Q: The target is the Legionella UPF0235 protein Lspi_0812: MPDTINYSISVPKVSYQPWLERFPDYLQLTLRVKPASRVNALFIDNANRLQLTLKAKPQDGKANKMLIVYLAKLLRLTQKQVIITAGLQARDKKVRLLVPGVMQEALVNALYECILIQSP

The starting antibody Fv is: VH: QVQLQQSGPRLVRPSQTLSLTCAISGDSITRRGVSWSWIRQSPSRGLEWLGRTKVGMRQYNDYAVSVKSRITVNPDTSRNQFTLQLNSVTPEDTALYYCARVTVRGSEKSQVFDYWGQGTLVTVSS VL: QSALTQPASVSGSPGQSITISCTGTSSDIEEIYVDSWYQQHPDKAPKVLLYEDNKRLSGVSSRFSGSKSGNTASLTISGLQAEDQADYHCSSSDSPWLWVFGGGTKLTVL

Backbone model:
Amino acid sequence: MPDTINYSISVPKVSYQPWLERFPDYLQLTLRVKPASRVNALFIDNANRLQLTLKAKPQDGKANKMLIVYLAKLLRLTQKQVIITAGLQARDKKVRLLVPGVMQEALVNALYECILIQSP
Amino acid sequence: QVQLQQSGPRLVRPSQTLSLTCAISGDSITRRGVSWSWIRQSPSRGLEWLGRTKVGMRQYNDYAVSVKSRITVNPDTSRNQFTLQLNSVTPEDTALYYCARVTVRGSEKSQVFDYWGQGTLVTVSS
Amino acid sequence: QSALTQPASVSGSPGQSITISCTGTSSDIEEIYVDSWYQQHPDKAPKVLLYEDNKRLSGVSSRFSGSKSGNTASLTISGLQAEDQADYHCSSSDSPWLWVFGGGTKLTVL
């Protein structure tokens, strides 16, 4: 059953993704990050923001390190391909996923598959 | 109602491959928002998650570090089932093996095992 | 060695309230928090009771409740009944690829 077509679940259409920008050599994500959480989870919140919860403590770059490790593993990238470019000390972060343009469609598809949606 | 029915050999010799199958009824292995796992239980290790598969546009598998070099979980969408293969087994792999469905619950997106198979006691012995 | 520590056993009499604790490891990188609890009767598969501290799955008695203080979670069973005699497991997960279970607590109803 093609679940995403028939639901009011807030999975953004490809044409409108305020948290995703494409560039020639990378994708850029805007993430709302919540450290010291019960679980590591990537999902879209009620305000259509891409939210990332992390188990890591917020201090001393621990959450930033776990962000890199978690996203790299989730998306099958190396850690060097995941770069926090803004918001190192803030909840809203800009993260670059370094991939060539020809691989970007596959990465966007992987990202959508990794976004958690509420089970029925 | 969702039911998970396990099958496979209960005795495996050391160095061989342990293979188990989990057949799903009342749900689809490709349902969005769910994934499918193998878990084992032994007196010495308690409950131990082994791996999971998620079937979407592609197959996405994750494995526990302790078994990552030896484990494969394969979905079979045409038969609505998934298998565990654990290579090069030793007596330490003797355990009660379960398959389970993973669902996402709550505002924090907790992932829980909400339906389990009946369990298969696998003994690894000469 | 599990990242979640539970007592090996607890006991209580019918009608009592009992509490089972589960403490996650604290490290420089993260606090390990319990996110769910499972009940397992002898010769049966585990059954999920609670998630997100105190949220019960459908069909779970309101006698089961949960709480959290720091990285220690507690499962409380009020009005203890004979059928509550079982093993209880806490768990913590990273989506999508890691789950850890506590060692389990055997509850004996006297």

A: All structures and outcomes here are a model's predictions, plausible but unverified by measurement.

Q: The first trial puts histidine in place of HC Lys54, numbering the binder's heavy (HC) and light (LC) chains each sequentially. Would it lose grip on the target?

A: Yes, its predicted grip loosens. Lysine hydrogen-bonds to the backbone of target Glu113. Histidine also bonds to that residue, but the longer, positive lysine may suit this acidic spot better.

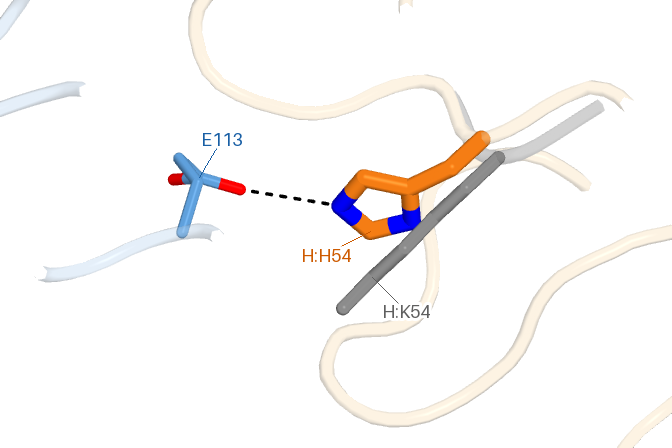
Histidine (orange) in place of HC Lys54 (gray), beside target Glu113 (blue). Dashes in these pictures mark polar contacts in a single prediction; only those that persist from model to model count as bonds in the text.

Q: How does glutamate in place of LC Pro96 alter the interaction?

A: The modelled interaction is enhanced, making this the template, the running best that receives further edits. Packing against target Leu74 gives way to a bond from the binder's backbone to target Lys73, and HC Lys109 and Gln111 now reach target Leu116. Removing proline may let the loop settle differently.

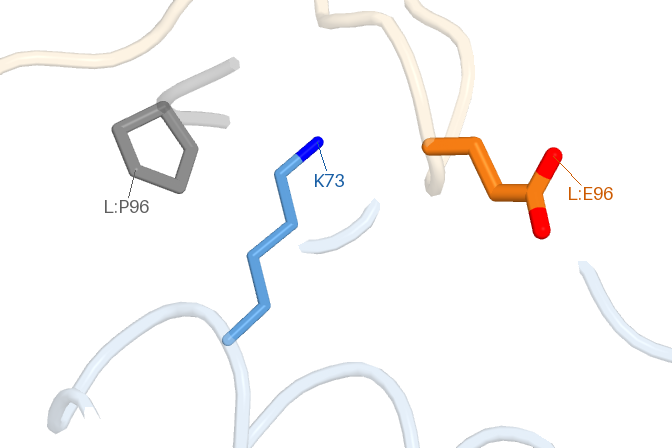
Glutamate in place of LC Pro96, with target Lys73.

Q: Does glutamine in place of LC Glu31 strengthen binding?

A: No, predicted binding gets much weaker. Glutamate rests against target Lys57, which glutamine only grazes. Their sizes are similar, so the negative charge probably matters.

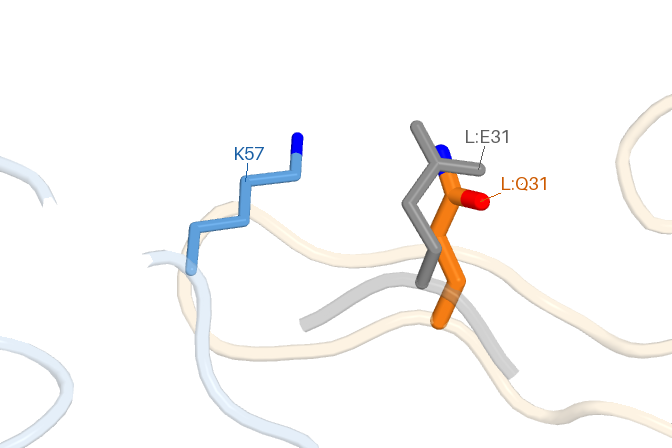
Glutamine in place of LC Glu31, with target Lys57.

Q: Would one anticipate weaker binding with arginine in place of HC Gly33, tryptophan in place of HC Tyr60 and leucine in place of LC Trp97?

A: No, better binding is expected, and all three join the template. Arginine adds packing against target Ile117. Tryptophan keeps tyrosine's contacts with target Ala110 and Glu113, adds Arg76 and Cys114, and hydrogen-bonds to Glu113. Neither LC residue makes a lasting contact here. This trial alone cannot divide the credit.

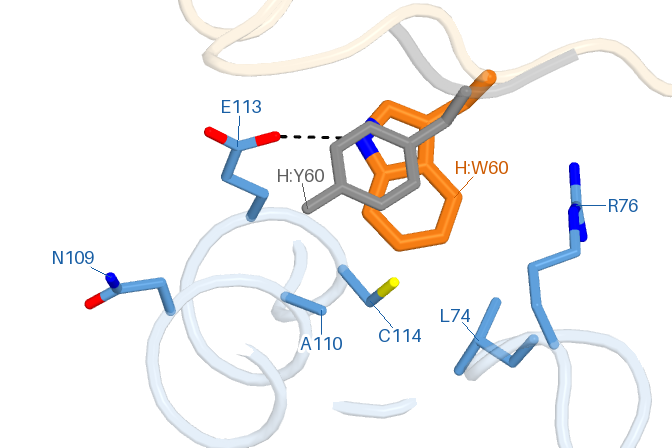
Tryptophan in place of HC Tyr60, with target Arg76, Ala110, Glu113 and Cys114.

Q: With glutamate in place of HC Gly56 and phenylalanine in place of LC Glu52, would the binder lose grip?

A: Yes, its computed grip loosens. The new glutamate lies against target Glu113, probably repelling it. Phenylalanine leans on target Arg38, which loses its salt bridge to HC Glu108. Either edit could be responsible.

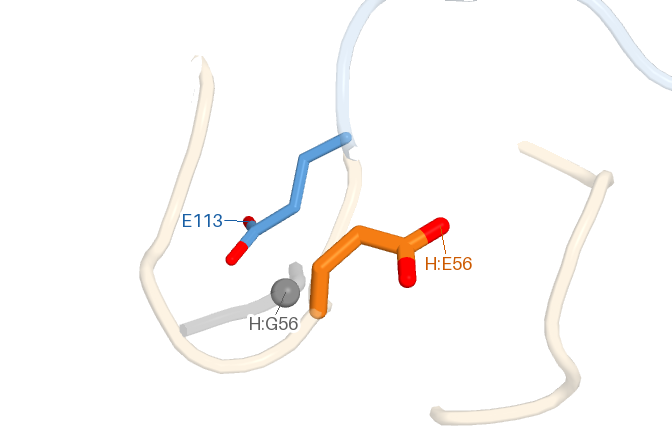
Glutamate in place of HC Gly56, with target Glu113.

Q: What does tyrosine in place of LC Ser92 do to the interaction?

A: It diminishes it, the model predicts. Both residues merely brush the target. Elsewhere some contacts form, while hydrogen bonds from HC Lys54 and Asn61 disappear, suggesting that the bulky ring disturbs the fit indirectly.

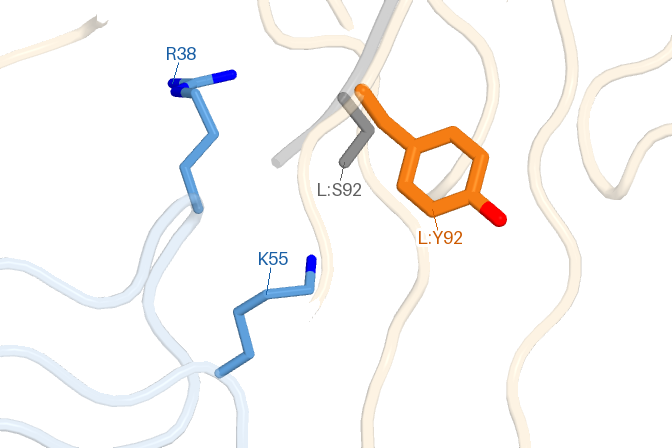
Tyrosine in place of LC Ser92, with target Arg38 and Lys55.

Q: Do tyrosine in place of HC Arg58 and aspartate in place of LC Leu98 strengthen binding?

A: Yes, predicted binding strengthens, and both enter the template. Where arginine skimmed the surface, tyrosine nestles against target Pro2, Ile5, Asn109 and Ala110, with hydrogen bonds to Ala106 and Glu113. LC position 98 has no stable contact either way, so tyrosine is the likelier cause, though it is not tested alone.

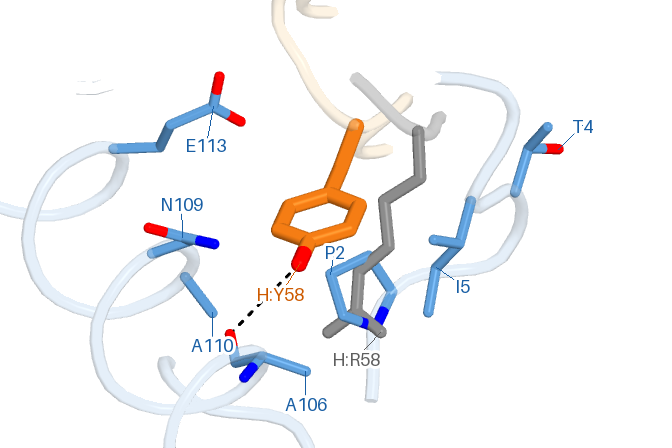
Tyrosine in place of HC Arg58, with target Pro2, Ile5, Ala106, Asn109 and Ala110.

Q: Should glutamine in place of LC Asp94 bind less well than the template?

A: Yes, far weaker binding is expected. Aspartate only grazes target Asn40, and glutamine holds no contact, which hardly explains so large a loss. The aspartate forms a salt bridge with target Lys55 in the starting design, so its charge may still matter.

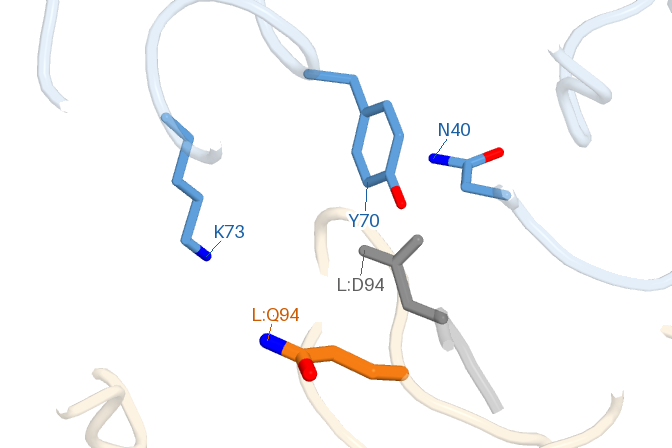
Glutamine in place of LC Asp94, with target Asn40, Tyr70 and Lys73.

Q: Would that same glutamine edit, together with glycine in place of HC Arg33, loosen the template's grip?

A: Yes, the modelled grip loosens. Glycine keeps the backbone bond to target Ser119 but gives up arginine's packing and its bond to target Gln118. Glutamine just brushes target Lys55. The loss is smaller than with glutamine alone, so glycine cannot clearly be blamed.

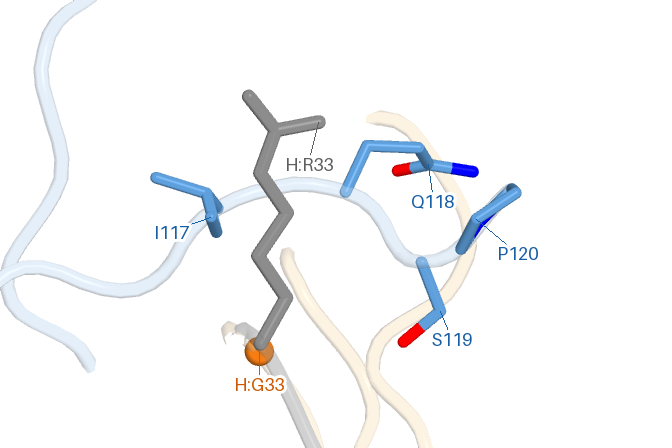
Glycine in place of HC Arg33, with target Ile117, Gln118 and Ser119.

Q: How do glycine in place of HC Arg33 and arginine in place of HC Trp60 alter the interaction?

A: The predicted interaction is greatly diminished. Glycine again keeps only its backbone bond. The new arginine trades tryptophan's broad contacts for target Leu74 and brings positive charge near target Arg76, a probable repulsion.

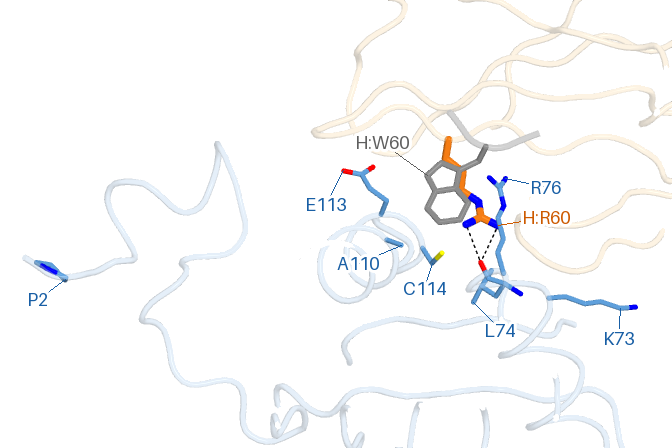
Arginine in place of HC Trp60, with target Leu74, Arg76 and Glu113.

Q: Does tyrosine in place of HC Trp60 strengthen binding?

A: No, computed binding gets weaker. Tyrosine still touches target Arg76 and Cys114 but loses Pro2, Ala110 and Glu113. This single edit shows that tryptophan contributes, probably because its larger ring spans more of the patch.

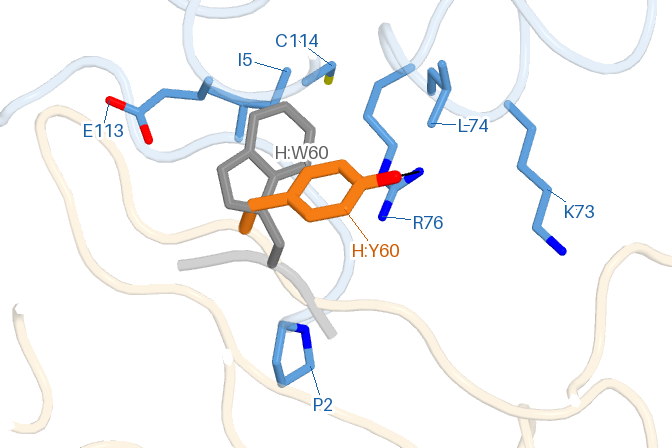
Tyrosine in place of HC Trp60, with target Pro2, Arg76, Glu113 and Cys114.

Q: Would one anticipate weaker binding with serine in place of HC Thr103?

A: No, comparable binding is expected, and the template keeps threonine. Packing against target Ser119 fades, while HC Arg105 gains bonds to the backbone of target Ser119 and Pro120, perhaps compensating.

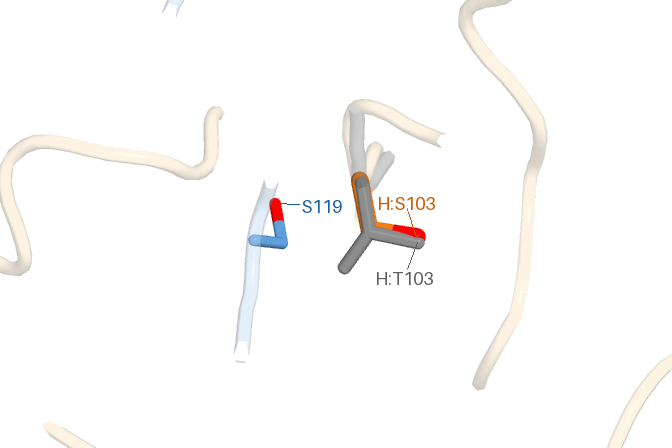
Serine in place of HC Thr103, with target Ser119.

Q: Would grip suffer with glutamate in place of HC Arg31, tyrosine in place of HC Arg33 and histidine in place of LC Glu30?

A: Yes, the predicted grip loosens sharply. HC position 31 loses its faint touch on target Pro120. Tyrosine lies along the target's tail but lacks arginine's bond to Gln118. Histidine meets target Met66 instead of Lys55, possibly sacrificing a charge attraction. HC Trp60 also loses contacts, and no single cause stands out.

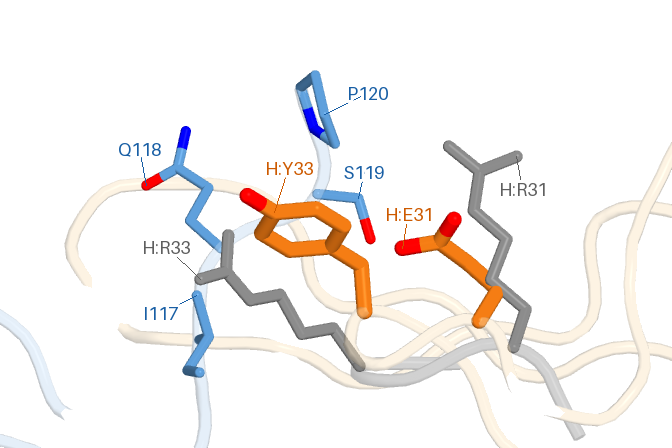
Tyrosine in place of HC Arg33 and glutamate in place of HC Arg31, with target Ile117 through Pro120.

Q: How does threonine in place of LC Ser93 change the interaction?

A: The modelled interaction is greatly diminished. Threonine hydrogen-bonds to target Lys55, which serine only skims, but the binder shifts and HC Arg33 and Met57 lose contacts. There may be no room for the extra methyl group.

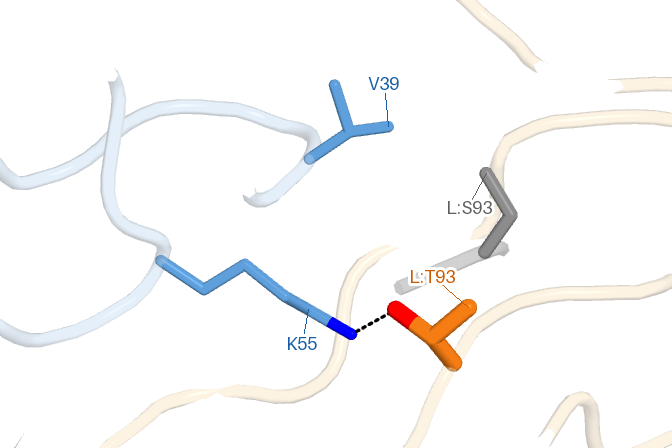
Threonine in place of LC Ser93, with target Val39 and Lys55.

Q: Is binding stronger with serine in place of HC Met57, arginine in place of HC Tyr58 and phenylalanine in place of HC Lys109?

A: No, it is predicted to be much weaker. Serine loses methionine's packing against target Ile9, Val11 and Asn109, and arginine loses tyrosine's against Pro2, Ile5 and Asn109. Phenylalanine touches more of the target than lysine did, but the binder moves. Lost hydrophobic contact plausibly outweighs that gain.

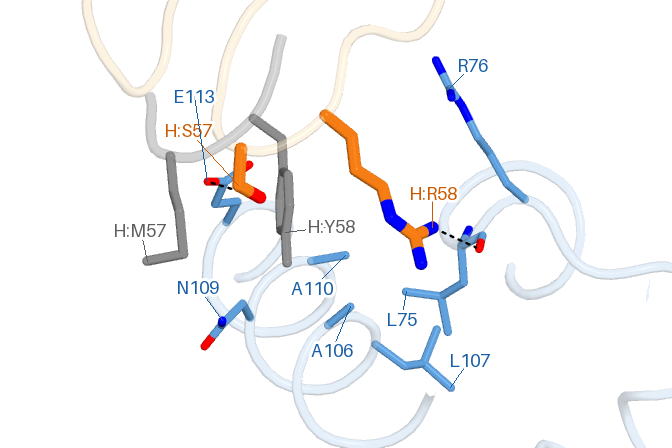
Arginine in place of HC Tyr58 and serine in place of HC Met57, with target Leu75, Asn109, Ala110 and Glu113.

Q: Would one expect weaker binding with leucine in place of LC Ile29 and aspartate in place of LC Ser93?

A: Yes, far weaker binding is expected. Leucine loses isoleucine's backbone bond with target Lys57. Aspartate presses on target Val39, which serine only grazes, and HC Tyr58 and Trp60 lose bonds to target Glu113. Crowding at LC position 93 may again contribute.

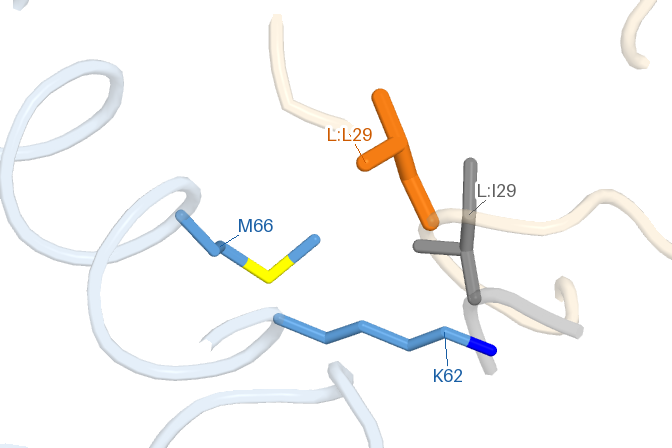
Leucine in place of LC Ile29, with target Lys62 and Met66.

Q: Which design is best overall?

A: The template from the seventh trial, predicted to bind far better than the start. It carries HC Arg33, Tyr58 and Trp60 with LC Glu96, Leu97 and Asp98.

Its sequence is: VH: QVQLQQSGPRLVRPSQTLSLTCAISGDSITRRRVSWSWIRQSPSRGLEWLGRTKVGMYQWNDYAVSVKSRITVNPDTSRNQFTLQLNSVTPEDTALYYCARVTVRGSEKSQVFDYWGQGTLVTVSS VL: QSALTQPASVSGSPGQSITISCTGTSSDIEEIYVDSWYQQHPDKAPKVLLYEDNKRLSGVSSRFSGSKSGNTASLTISGLQAEDQADYHCSSSDSELDWVFGGGTKLTVL

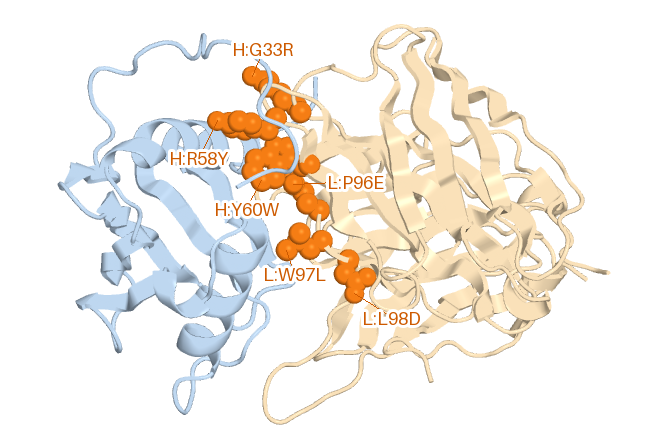
The final complex, with the target pale blue, the binder pale orange and side chains that differ from the start as orange spheres.

Q: What does this target want from a binder?

A: The predictions favor large side chains around the target helix bearing Asn109 to Cys114: tryptophan at HC 60 and, less certainly, tyrosine at HC 58 and methionine at HC 57, with HC Lys54 bonding alongside. HC Arg33 and Val104 hold the target's tail.

They also favor acidic partners for the target's basic loops, notably LC Glu31 for target Lys57, and HC Glu108 and LC Asp53 for target Arg38. Aspartate is preferred to glutamine at LC 94, and glutamate to proline at LC 96.

They disfavor enlarging LC Ser92 or Ser93 and, judging from combined edits, placing like charges beside target Glu113 or Arg76.